# Reshaping a nanobody against a bacterial N-acetyltransferase

## The two sequences

The target is an N-acetyltransferase from Nocardioidaceae, possibly one domain of a longer protein. The binder is a nanobody, numbered here sequentially along its chain.

Target sequence: MRLPATVATERLTLDLILPDEAARMVAATPDGRDPRWHPDYPRQDDRDAASMVKGSDAGAGWGPRHVTRTFDGLVFGSIGFFGPPAPADDGVDEAEIGYGLVADARGRGVATEAVRALLAQADALGVRVRASVLPDNAASIRVLAKCGFTELRGANEDGELVMARPLRSPG

Starting nanobody sequence: QVQLVESGGGLVQPGGRLRLSCAASGFRVRFYARQWYRQSPGTERELVAAIRSGDGGADYGDSVKGRFTISRDNAKTTVYLEMNSLKPEDTATYYCSATRGWRAYWGRGTQVTVSS

Backbone model:
């Protein structure tokens, strides 16, 4: 299963983070900064997501992506999957989504827009999407609820609430 | 639930050494990236050392390269920071963290004081 290298939305461009850029994000040196990066990007979580990048095709498109404002190219967050789909206990292919935005980009529907775009890609391949979120992260829980993550699976062994978005019926 | 507990901090003379430990509860933490940060009063928290989740490679802050070593036990639940050639500038509260992509967990910290 393969996702496109670029996913576009009304306001956003979601480009896969490739190994050379991932290395610069992880290193976070002043000389390695891309001038398109928001001053607060990458956040530590974005750097850790970048450290997961494998291979030149970024896990067949299931890796992390920049959240970029299309009109001016400003990079202000990241979004993606923790890895390619794998069969869940019920045999359905499932992937875990994650995302984060710099603080001044929050509260503008950006996260919801980005998540919905990747959900559309997963839907086209019959992949169910889950997310894990700390119980006190009300903002992320609201985004996930808006995006249809209505299957509540309780807490995992790490204390994270696991929410999944049921697959839509074909047609 | 992931919980991180730092230990091994204390008072040491300049030129001395310490070994910090960060014990983690939670089975999945062995697949997480692990980091040490430090913070002195009136400063921002700074990265000291990290072990990446993927390839297990280590990264170090410029001020500690060659003096500090991060390592991980065989079970990958405990990480260590071997601190050699300590300087008064290394005085700080040292925190460990564990991250999985867009998620981070933090310990409560252990104090290291380097003073004559």
């Amino acid at each position: 299963m393969r996702l496109p290298a670029t996913v576009a939305t009304e306001r956003l461009t979601l480009d896969l983070i490739l190994p050379d850029e991932a290395a610069r994000m992880v290193a976070a040196t002043p000389d390695g900064r891309d001038p398109r990066w928001h001053p607060d990007y990458p956040r530590q979580d974005d750097r850790d997501a970048a450290s997961m990048v494998k291979g030149s095709d970024a896990g067949a498109g299931w890796g992390p992506r920049h959240v970029t404002r299309t009109f001016d190219g400003l990079v202000f967050g990241s979004i993606g999957f923790f890895g390619p789909p794998a069969p869940a206990d019920d045999g359905v292919d499932e992937a875990e989504i994650g995302y984060g935005l710099v603080a001044d980009a929050r509260g503008r529907g950006v996260a919801t827009e980005a998540v919905r775009a990747l959900l559309a890609q997963a839907d086209a391949l019959g992949v169910r999407v889950r997310a894990s979120v700390l119980p006190d992260n009300a903002a992320s829980i609201r985004v996930l609820a808006k995006c249809g993550f209505t299957e509540l699976r309780g807490a995992n062994e790490d204390g994270e609430l696991v929410m999944a978005r049921p697959l839509r019926s074909p047609g | 639930q992931v919980q991180l507990v730092e230990s091994g901090g204390g008072l040491v003379q300049p030129g001395g050494r310490l070994r910090l430990s960060c014990a983690a509860s939670g089975f999945r933490v062995r697949f997480y990236a692990r980091q040490w940060y430090r913070q002195s009063p009136g400063t921002e928290r700074e990265l000291v050392a990290a072990i990446r989740s993927g390839d297990g490679g280590a990264d170090y802050g410029d001020s500690v390269k060659g003096r500090f070593t991060i390592s991980r036990d065989n079970a990958k639940t405990t990480v260590y920071l071997e601190m050699n050639s300590l300087k008064p500038e290394d005085t700080a509260t040292y925190y460990c963290s564990a991250t999985r992509g867009w998620r981070a967990y933090w310990g409560r910290g252990t104090q290291v004081t380097v003073s004559s």

Structures and outcomes alike were computed by a structure prediction model; no binding was measured in any assay.

## The site

The modelled site on the target combined a charged helical stretch, Gln44 to Met52, with a more hydrophobic surface around Pro64, Ile79, Phe82 and Tyr99. Acidic residues lay at its edges: Glu96, Glu157, Asp158 and Glu160.

In the starting model, the nanobody's CDR3 did most of the work. Trp102 lay against the hydrophobic surface and hydrogen-bonded to target Ser78. Arg100 and Arg103 formed salt bridges with Glu96 and Glu160, Thr99 hydrogen-bonded to Asp48, and Tyr105 did so to Glu160. From CDR1, Tyr32 reached Asp158. Each variant below was compared with the working design, meaning the best one so far.

## Glycine in place of Arg52

The predicted verdict on glycine in place of Arg52 was reduced binding, so the working design kept its arginine. This CDR2 residue had made only slight contact with target Ser51, and the variant gave no reliable binding arrangement. Glycine removes the side chain and loosens the backbone, which may have unsettled the loop, though so small a contact explains little.

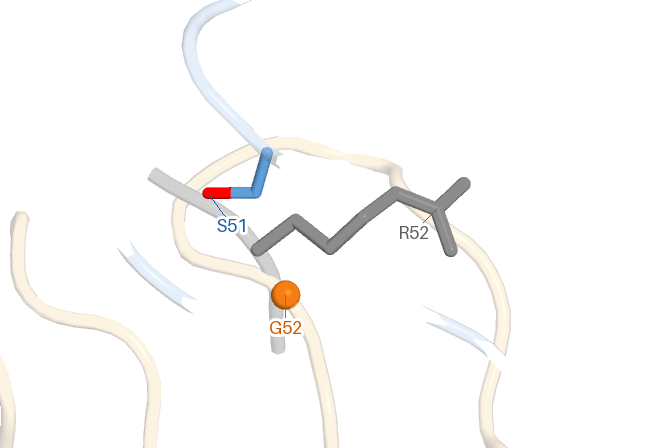
Glycine in place of Arg52 near target Ser51, with the old side chain in gray, the new one in orange and the target residue in blue. In every panel, a dashed line is a polar contact in that particular model; some don't hold up in repeat predictions, and the text doesn't count them.

## Tyrosine in place of Phe27, glycine in place of Arg103

With tyrosine in place of Phe27 and glycine in place of Arg103, predicted binding to the target diminished, and neither mutation was kept. In CDR1, Phe27 had brushed target Glu157 and Asp158. In CDR3, Arg103 had lain against Val133 and Leu134 and paired with Glu160. The model found no dependable pose for the variant. Glycine has no side chain to offer Glu160, a plausible cause, but the two mutations were not separated.

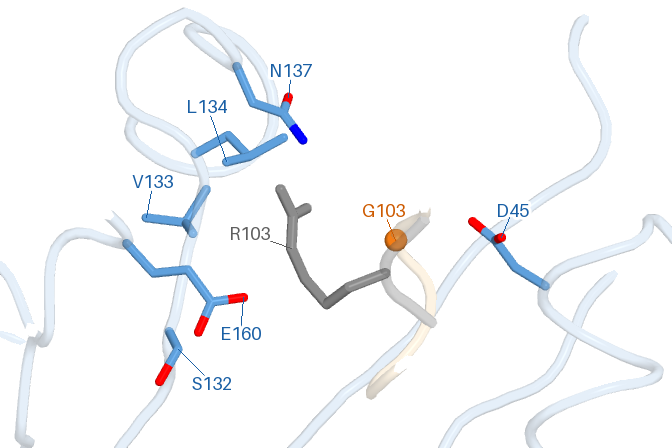
Glycine in place of Arg103, laid onto the earlier design's pose, with target Asp45, Ser132, Val133, Leu134, Asn137 and Glu160.

## Aspartate in place of Gly101

With aspartate in place of Gly101 applied, binding to the target was presumably reduced, and the glycine stayed. Gly101, in CDR3, had used its backbone to hydrogen-bond to target Asp48. No trustworthy arrangement emerged for the variant. Aspartate brings a negative charge towards an already acidic patch, so repulsion from Asp48 is a likely reason.

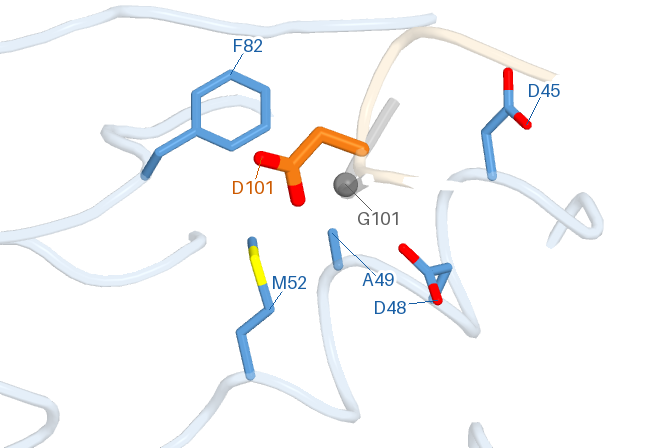
Aspartate in place of Gly101, laid onto the earlier design's pose, with target Asp45, Asp48, Ala49, Met52 and Phe82.

## Isoleucine in place of Ser53

With isoleucine in place of Ser53, the predicted hold of the binder on the target loosened, and the mutation was dropped. Ser53 had only grazed target Ser51 and Met52 from CDR2. The variant's placement was uncertain. Isoleucine is bulkier and cannot hydrogen-bond through its side chain, which may suit this polar edge poorly.

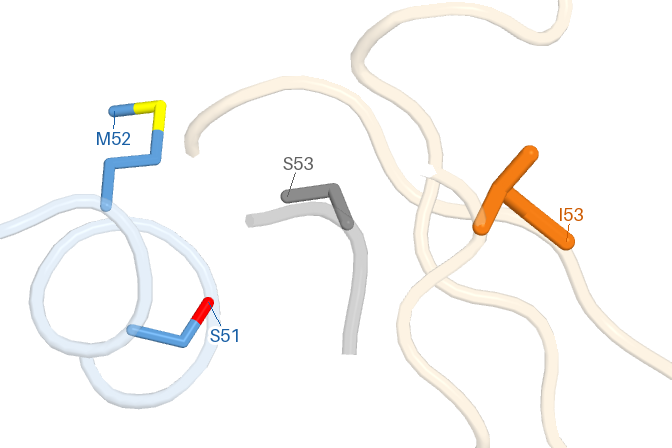
Isoleucine in place of Ser53, laid onto the earlier design's pose, with target Ser51 and Met52.

## Alanine in place of Gly54, methionine in place of Gly101

Relative to the working design, alanine in place of Gly54 with methionine in place of Gly101 was predicted to bind better, and both mutations were carried forward. Position 54, in CDR2, had no steady target contact before or after. Met101 kept the backbone hydrogen bond to Asp48 and added contact with target Ala49, Met52 and Phe82. Elsewhere, Asp59 gained a salt bridge with Arg47, while Arg100 lost its pairing with Glu96. Methionine's hydrophobic side chain plausibly helped, but the pair was tested only together.

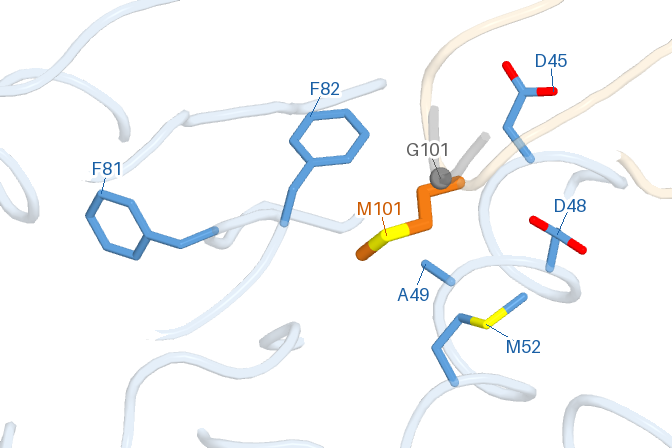
Methionine in place of Gly101, with target Asp45, Asp48, Ala49, Met52, Phe81 and Phe82.

## Serine in place of Arg28

The predicted verdict on serine in place of Arg28 was improved binding, and serine joined the working design. This CDR1 residue had no steady contact with the target, and neither did its replacement. The contacts therefore do not explain the gain.

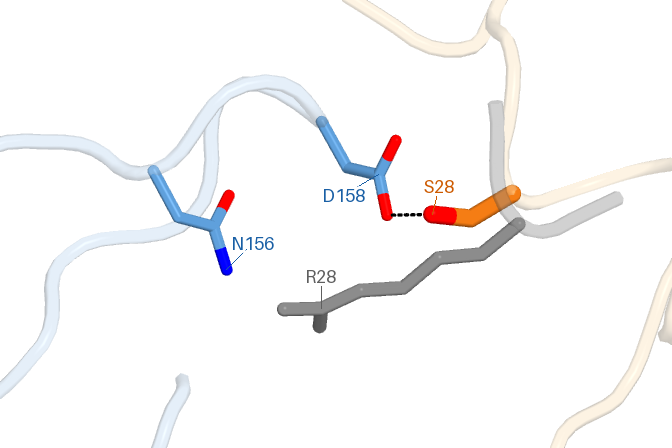
Serine in place of Arg28, with target Asn156 and Asp158.

## Glutamine in place of Arg100

With glutamine in place of Arg100, predicted binding to the target diminished sharply, and the arginine was retained. In the working design, this CDR3 side chain only skimmed target Asp48 and Phe82, and the variant had no well-defined pose. Glutamine is polar but uncharged. Losing a positive charge beside an acidic surface is the likeliest reason, although no salt bridge was present in this model to prove the point.

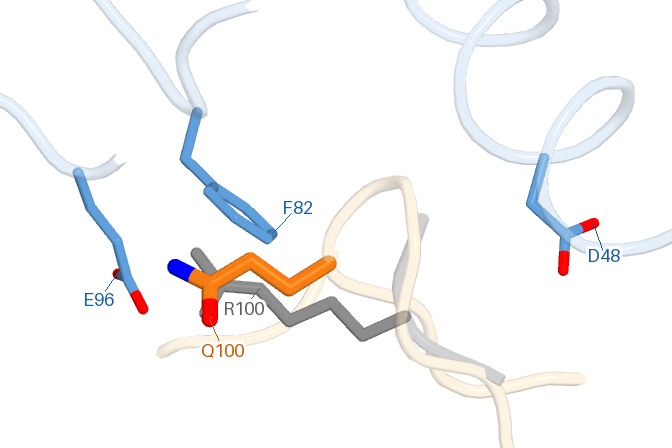
Glutamine in place of Arg100, with target Asp48, Phe82 and Glu96.

## Isoleucine in place of Asp59, alanine in place of Tyr105

With isoleucine in place of Asp59 and alanine in place of Tyr105 applied, binding to the target was presumably much reduced, and both original residues stayed. Asp59, in CDR2, had paired with target Arg47. Tyr105, in CDR3, had lain against Leu134 and Glu160 and hydrogen-bonded to the latter. Neither replacement can supply the lost polar interactions, a reasonable explanation for the pair as a whole, though not for either mutation alone.

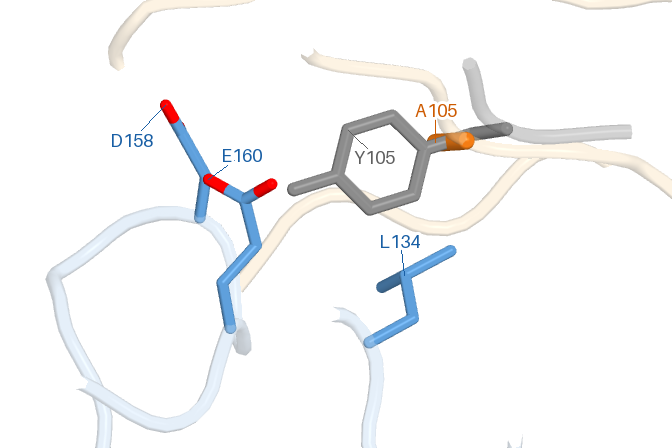
Alanine in place of Tyr105, with target Leu134, Asp158 and Glu160.

## Serine in place of Ala33, phenylalanine in place of Arg52

With serine in place of Ala33 and phenylalanine in place of Arg52, the predicted hold of the binder on the target tightened, and both were carried forward. Ala33, in CDR1, had made slight contact with target Asp48; Ser33 hydrogen-bonded to it. Arg52 had brushed Val26, whereas Phe52 lay against Val26, Arg47, Asp48 and Ser51. Ser53 lost a hydrogen bond to Asp48. The wider aromatic contact probably contributed, but the two mutations' shares are unknown.

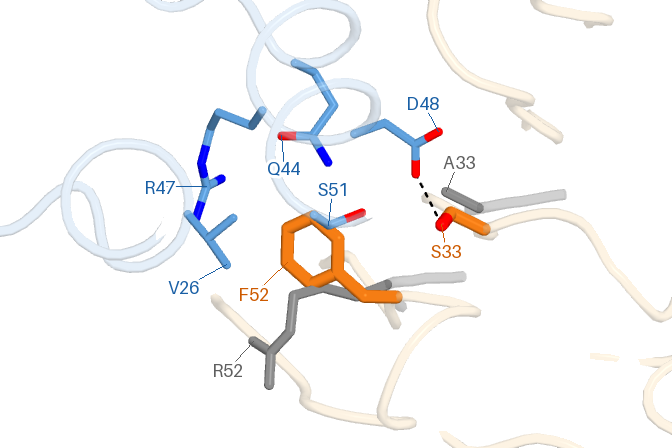
Phenylalanine in place of Arg52 and serine in place of Ala33, with target Val26, Gln44, Arg47, Asp48 and Ser51.

## Lysine in place of Asp59 and of Tyr105

Relative to the working design, lysine in place of both Asp59 and Tyr105 was predicted to bind far worse, and neither was kept. Lys59 replaced a salt bridge with target Arg47 by a meeting of like charges. Lys105 gave up the hydrogen bond to Glu160 but gained a salt bridge with Asp158. Repulsion at Arg47 may have outweighed that new pairing, though the test did not separate the two positions.

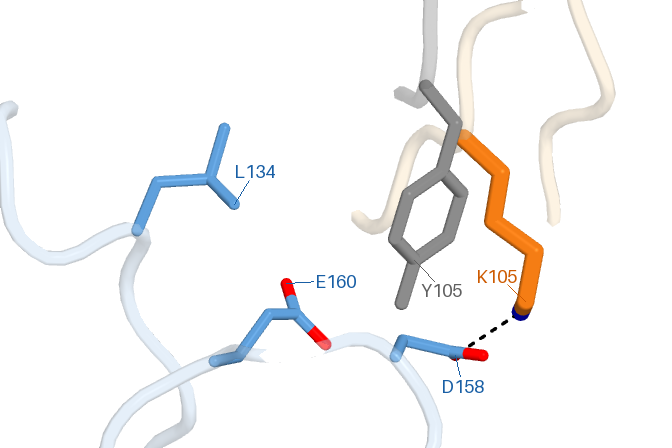
Lysine in place of Tyr105, with target Leu134, Asp158 and Glu160.

## Proline in place of Ala54, phenylalanine in place of Asp59

The predicted verdict on proline in place of Ala54 with phenylalanine in place of Asp59 was strongly reduced binding, and the working design was unchanged. Ala54 had lain against target Ser51; Pro54 shifted to Met52. Phe59 lost the salt bridge with Arg47 and merely grazed Val26 and Ala27. Loss of the charge pair is a probable factor, but proline's rigidity could also have mattered.

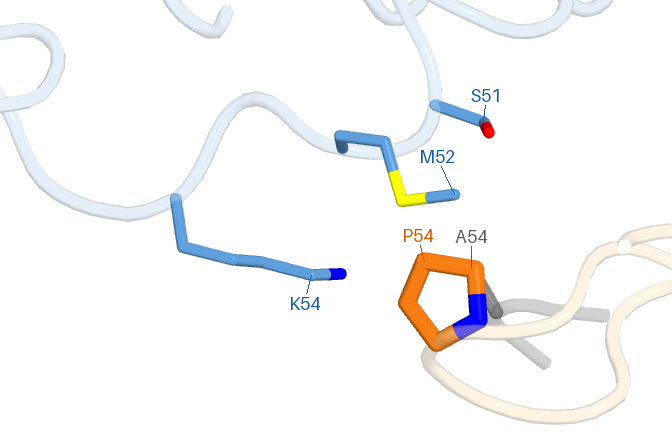
Proline in place of Ala54, with target Ser51, Met52 and Lys54.

## Leucine in place of Ala54, glutamate in place of Thr99

With leucine in place of Ala54 and glutamate in place of Thr99, predicted binding to the target diminished greatly, and both were rejected. Ala54 had rested against target Ser51, while Thr99, in CDR3, had lightly touched Asp45 and Asp48. The variant's position could not be modelled with confidence. Glutamate near two aspartates invites repulsion, a likely contributor; the effect of leucine remains unresolved.

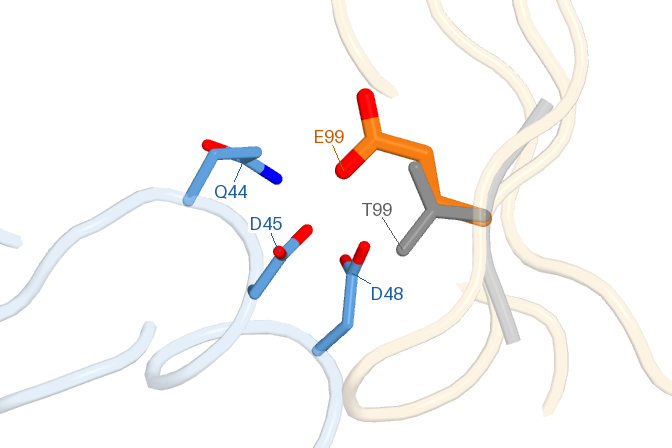
Glutamate in place of Thr99, with target Gln44, Asp45 and Asp48.

## Aspartate in place of Ser28

With aspartate in place of Ser28 applied, binding to the target was presumably reduced, and serine remained. Ser28 had made a faint contact with target Asp158, which the variant lost. Repulsion between the two acids would fit this result, but charge alone does not explain why serine had earlier been favored over arginine here.

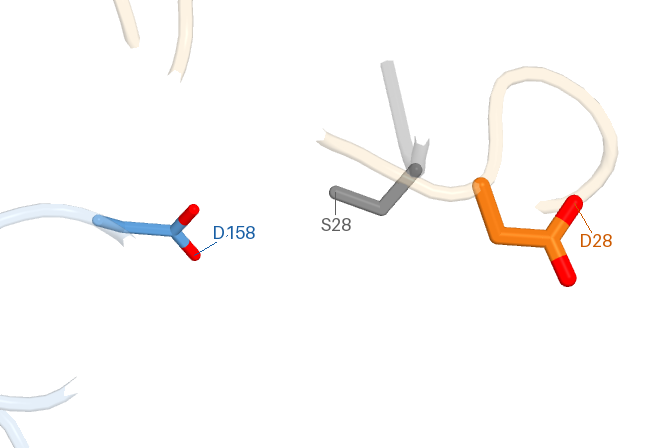
Aspartate in place of Ser28, with target Asp158.

## Tyrosine in place of Met101

With tyrosine in place of Met101, the predicted hold of the binder on the target loosened markedly, and methionine stayed. Met101 had contacted target Ala49, Met52 and Phe82 while its backbone hydrogen-bonded to Asp48. The variant lacked a convincing pose. Tyrosine is larger and more rigid, so it may not fit where the flexible methionine did.

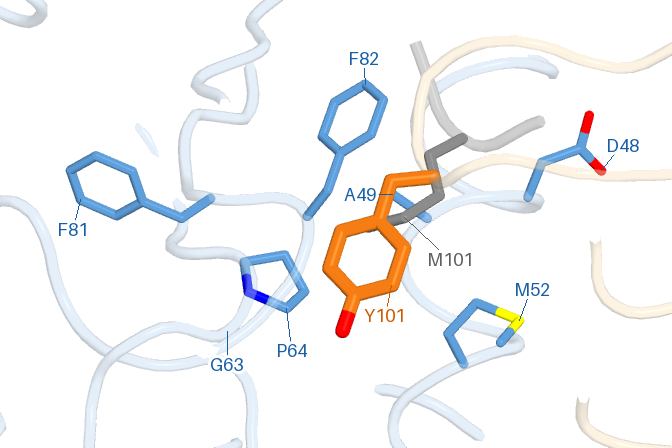
Tyrosine in place of Met101, with target Asp48, Ala49, Met52, Gly63, Pro64, Phe81 and Phe82.

## Serine in place of Arg103

Relative to the working design, serine in place of Arg103 was predicted to bind better, and it was carried forward. Arg103 had formed salt bridges with target Glu96 and Glu160 and lain against Phe82. Ser103 kept only a hydrogen bond to Glu160. Elsewhere, Val2 gained a backbone hydrogen bond with Asp158, and Tyr32 and Leu47 gained contacts with Asp158 and Gln44. These may offset the lost charge pairs, but the contacts do not fully explain the gain.

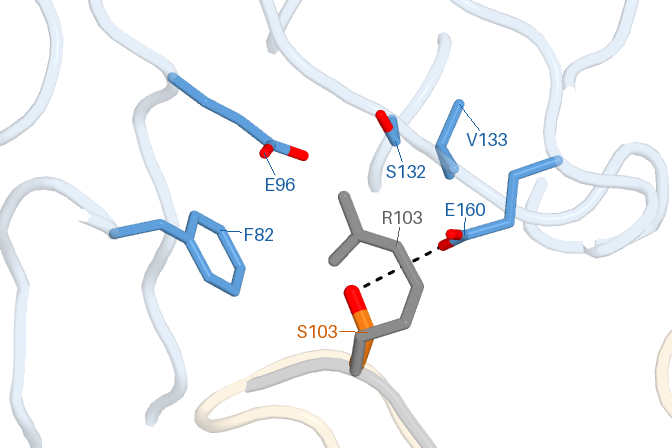
Serine in place of Arg103, with target Phe82, Glu96, Ser132, Val133 and Glu160.

## Glutamine in place of Phe52

The predicted verdict on glutamine in place of Phe52 was severely reduced binding, so phenylalanine was retained. Phe52 had lain against target Val26, Arg47, Asp48 and Ser51. Gln52 exchanged all of this for a hydrogen bond to Gln44, and contacts by Tyr32, Leu47 and Ala54 also disappeared. One polar link probably could not replace the broad aromatic contact.

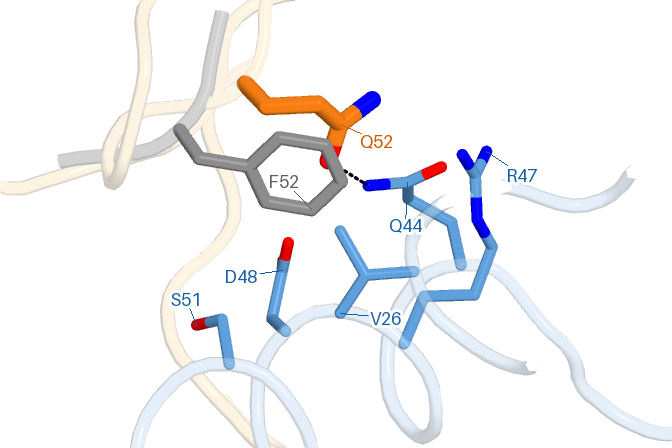
Glutamine in place of Phe52, with target Val26, Gln44, Arg47, Asp48 and Ser51.

## Asparagine in place of Ser33

With asparagine in place of Ser33, predicted binding to the target diminished strongly, and serine stayed. Ser33 had hydrogen-bonded to target Asp48, but the variant yielded no secure arrangement. Asparagine is also polar, so its greater size is the likelier problem.

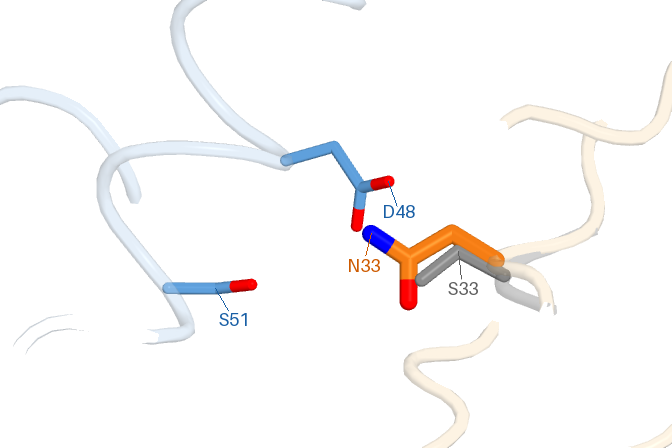
Asparagine in place of Ser33, laid onto the earlier design's pose, with target Asp48 and Ser51.

## The final design

The best design overall was the one reached with serine in place of Arg103. It also carried Ser28, Ser33, Phe52, Ala54 and Met101, and was predicted to bind far better than the start.

Final nanobody sequence: QVQLVESGGGLVQPGGRLRLSCAASGFSVRFYSRQWYRQSPGTERELVAAIFSADGGADYGDSVKGRFTISRDNAKTTVYLEMNSLKPEDTATYYCSATRMWSAYWGRGTQVTVSS

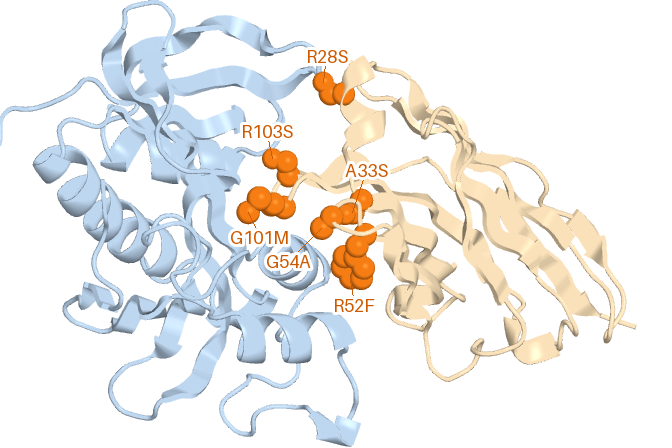
The whole final complex, with the target in pale blue, the binder in pale orange and the side chains that differ from the start as orange spheres.

## What this target wants from a binder

The predictions favor a CDR3 centered on Trp102, which spans the target's hydrophobic surface from Ala49 to Tyr99 and hydrogen-bonds to Ser78. No variant tested it, so its importance is inferred from contacts alone. Beside it, position 101 favors flexible, hydrophobic methionine over aspartate or tyrosine, though methionine arrived together with Ala54.

Position 100 favors a positive charge: glutamine was predicted to fare far worse, and the final model pairs Arg100 with Glu96 and Glu160. Position 103 does not seem to need one, since serine was preferred to arginine.

Against the helical stretch, position 52 favors an aromatic side chain, as the predicted loss with glutamine alone suggests. Position 33 favors small, polar serine over asparagine. Asp59 appears valuable opposite Arg47, and Tyr105 near Leu134, Asp158 and Glu160, but their replacements were always tested in combinations. The same caution applies to keeping position 54 small and position 99 free of negative charge.

At the edges, serine is favored at 28 and 53. Above all, the predictions advise against adding acids near Asp45, Asp48 or Asp158, placing a positive charge against Arg47, or trading the broad contact of Phe52 for a single polar link.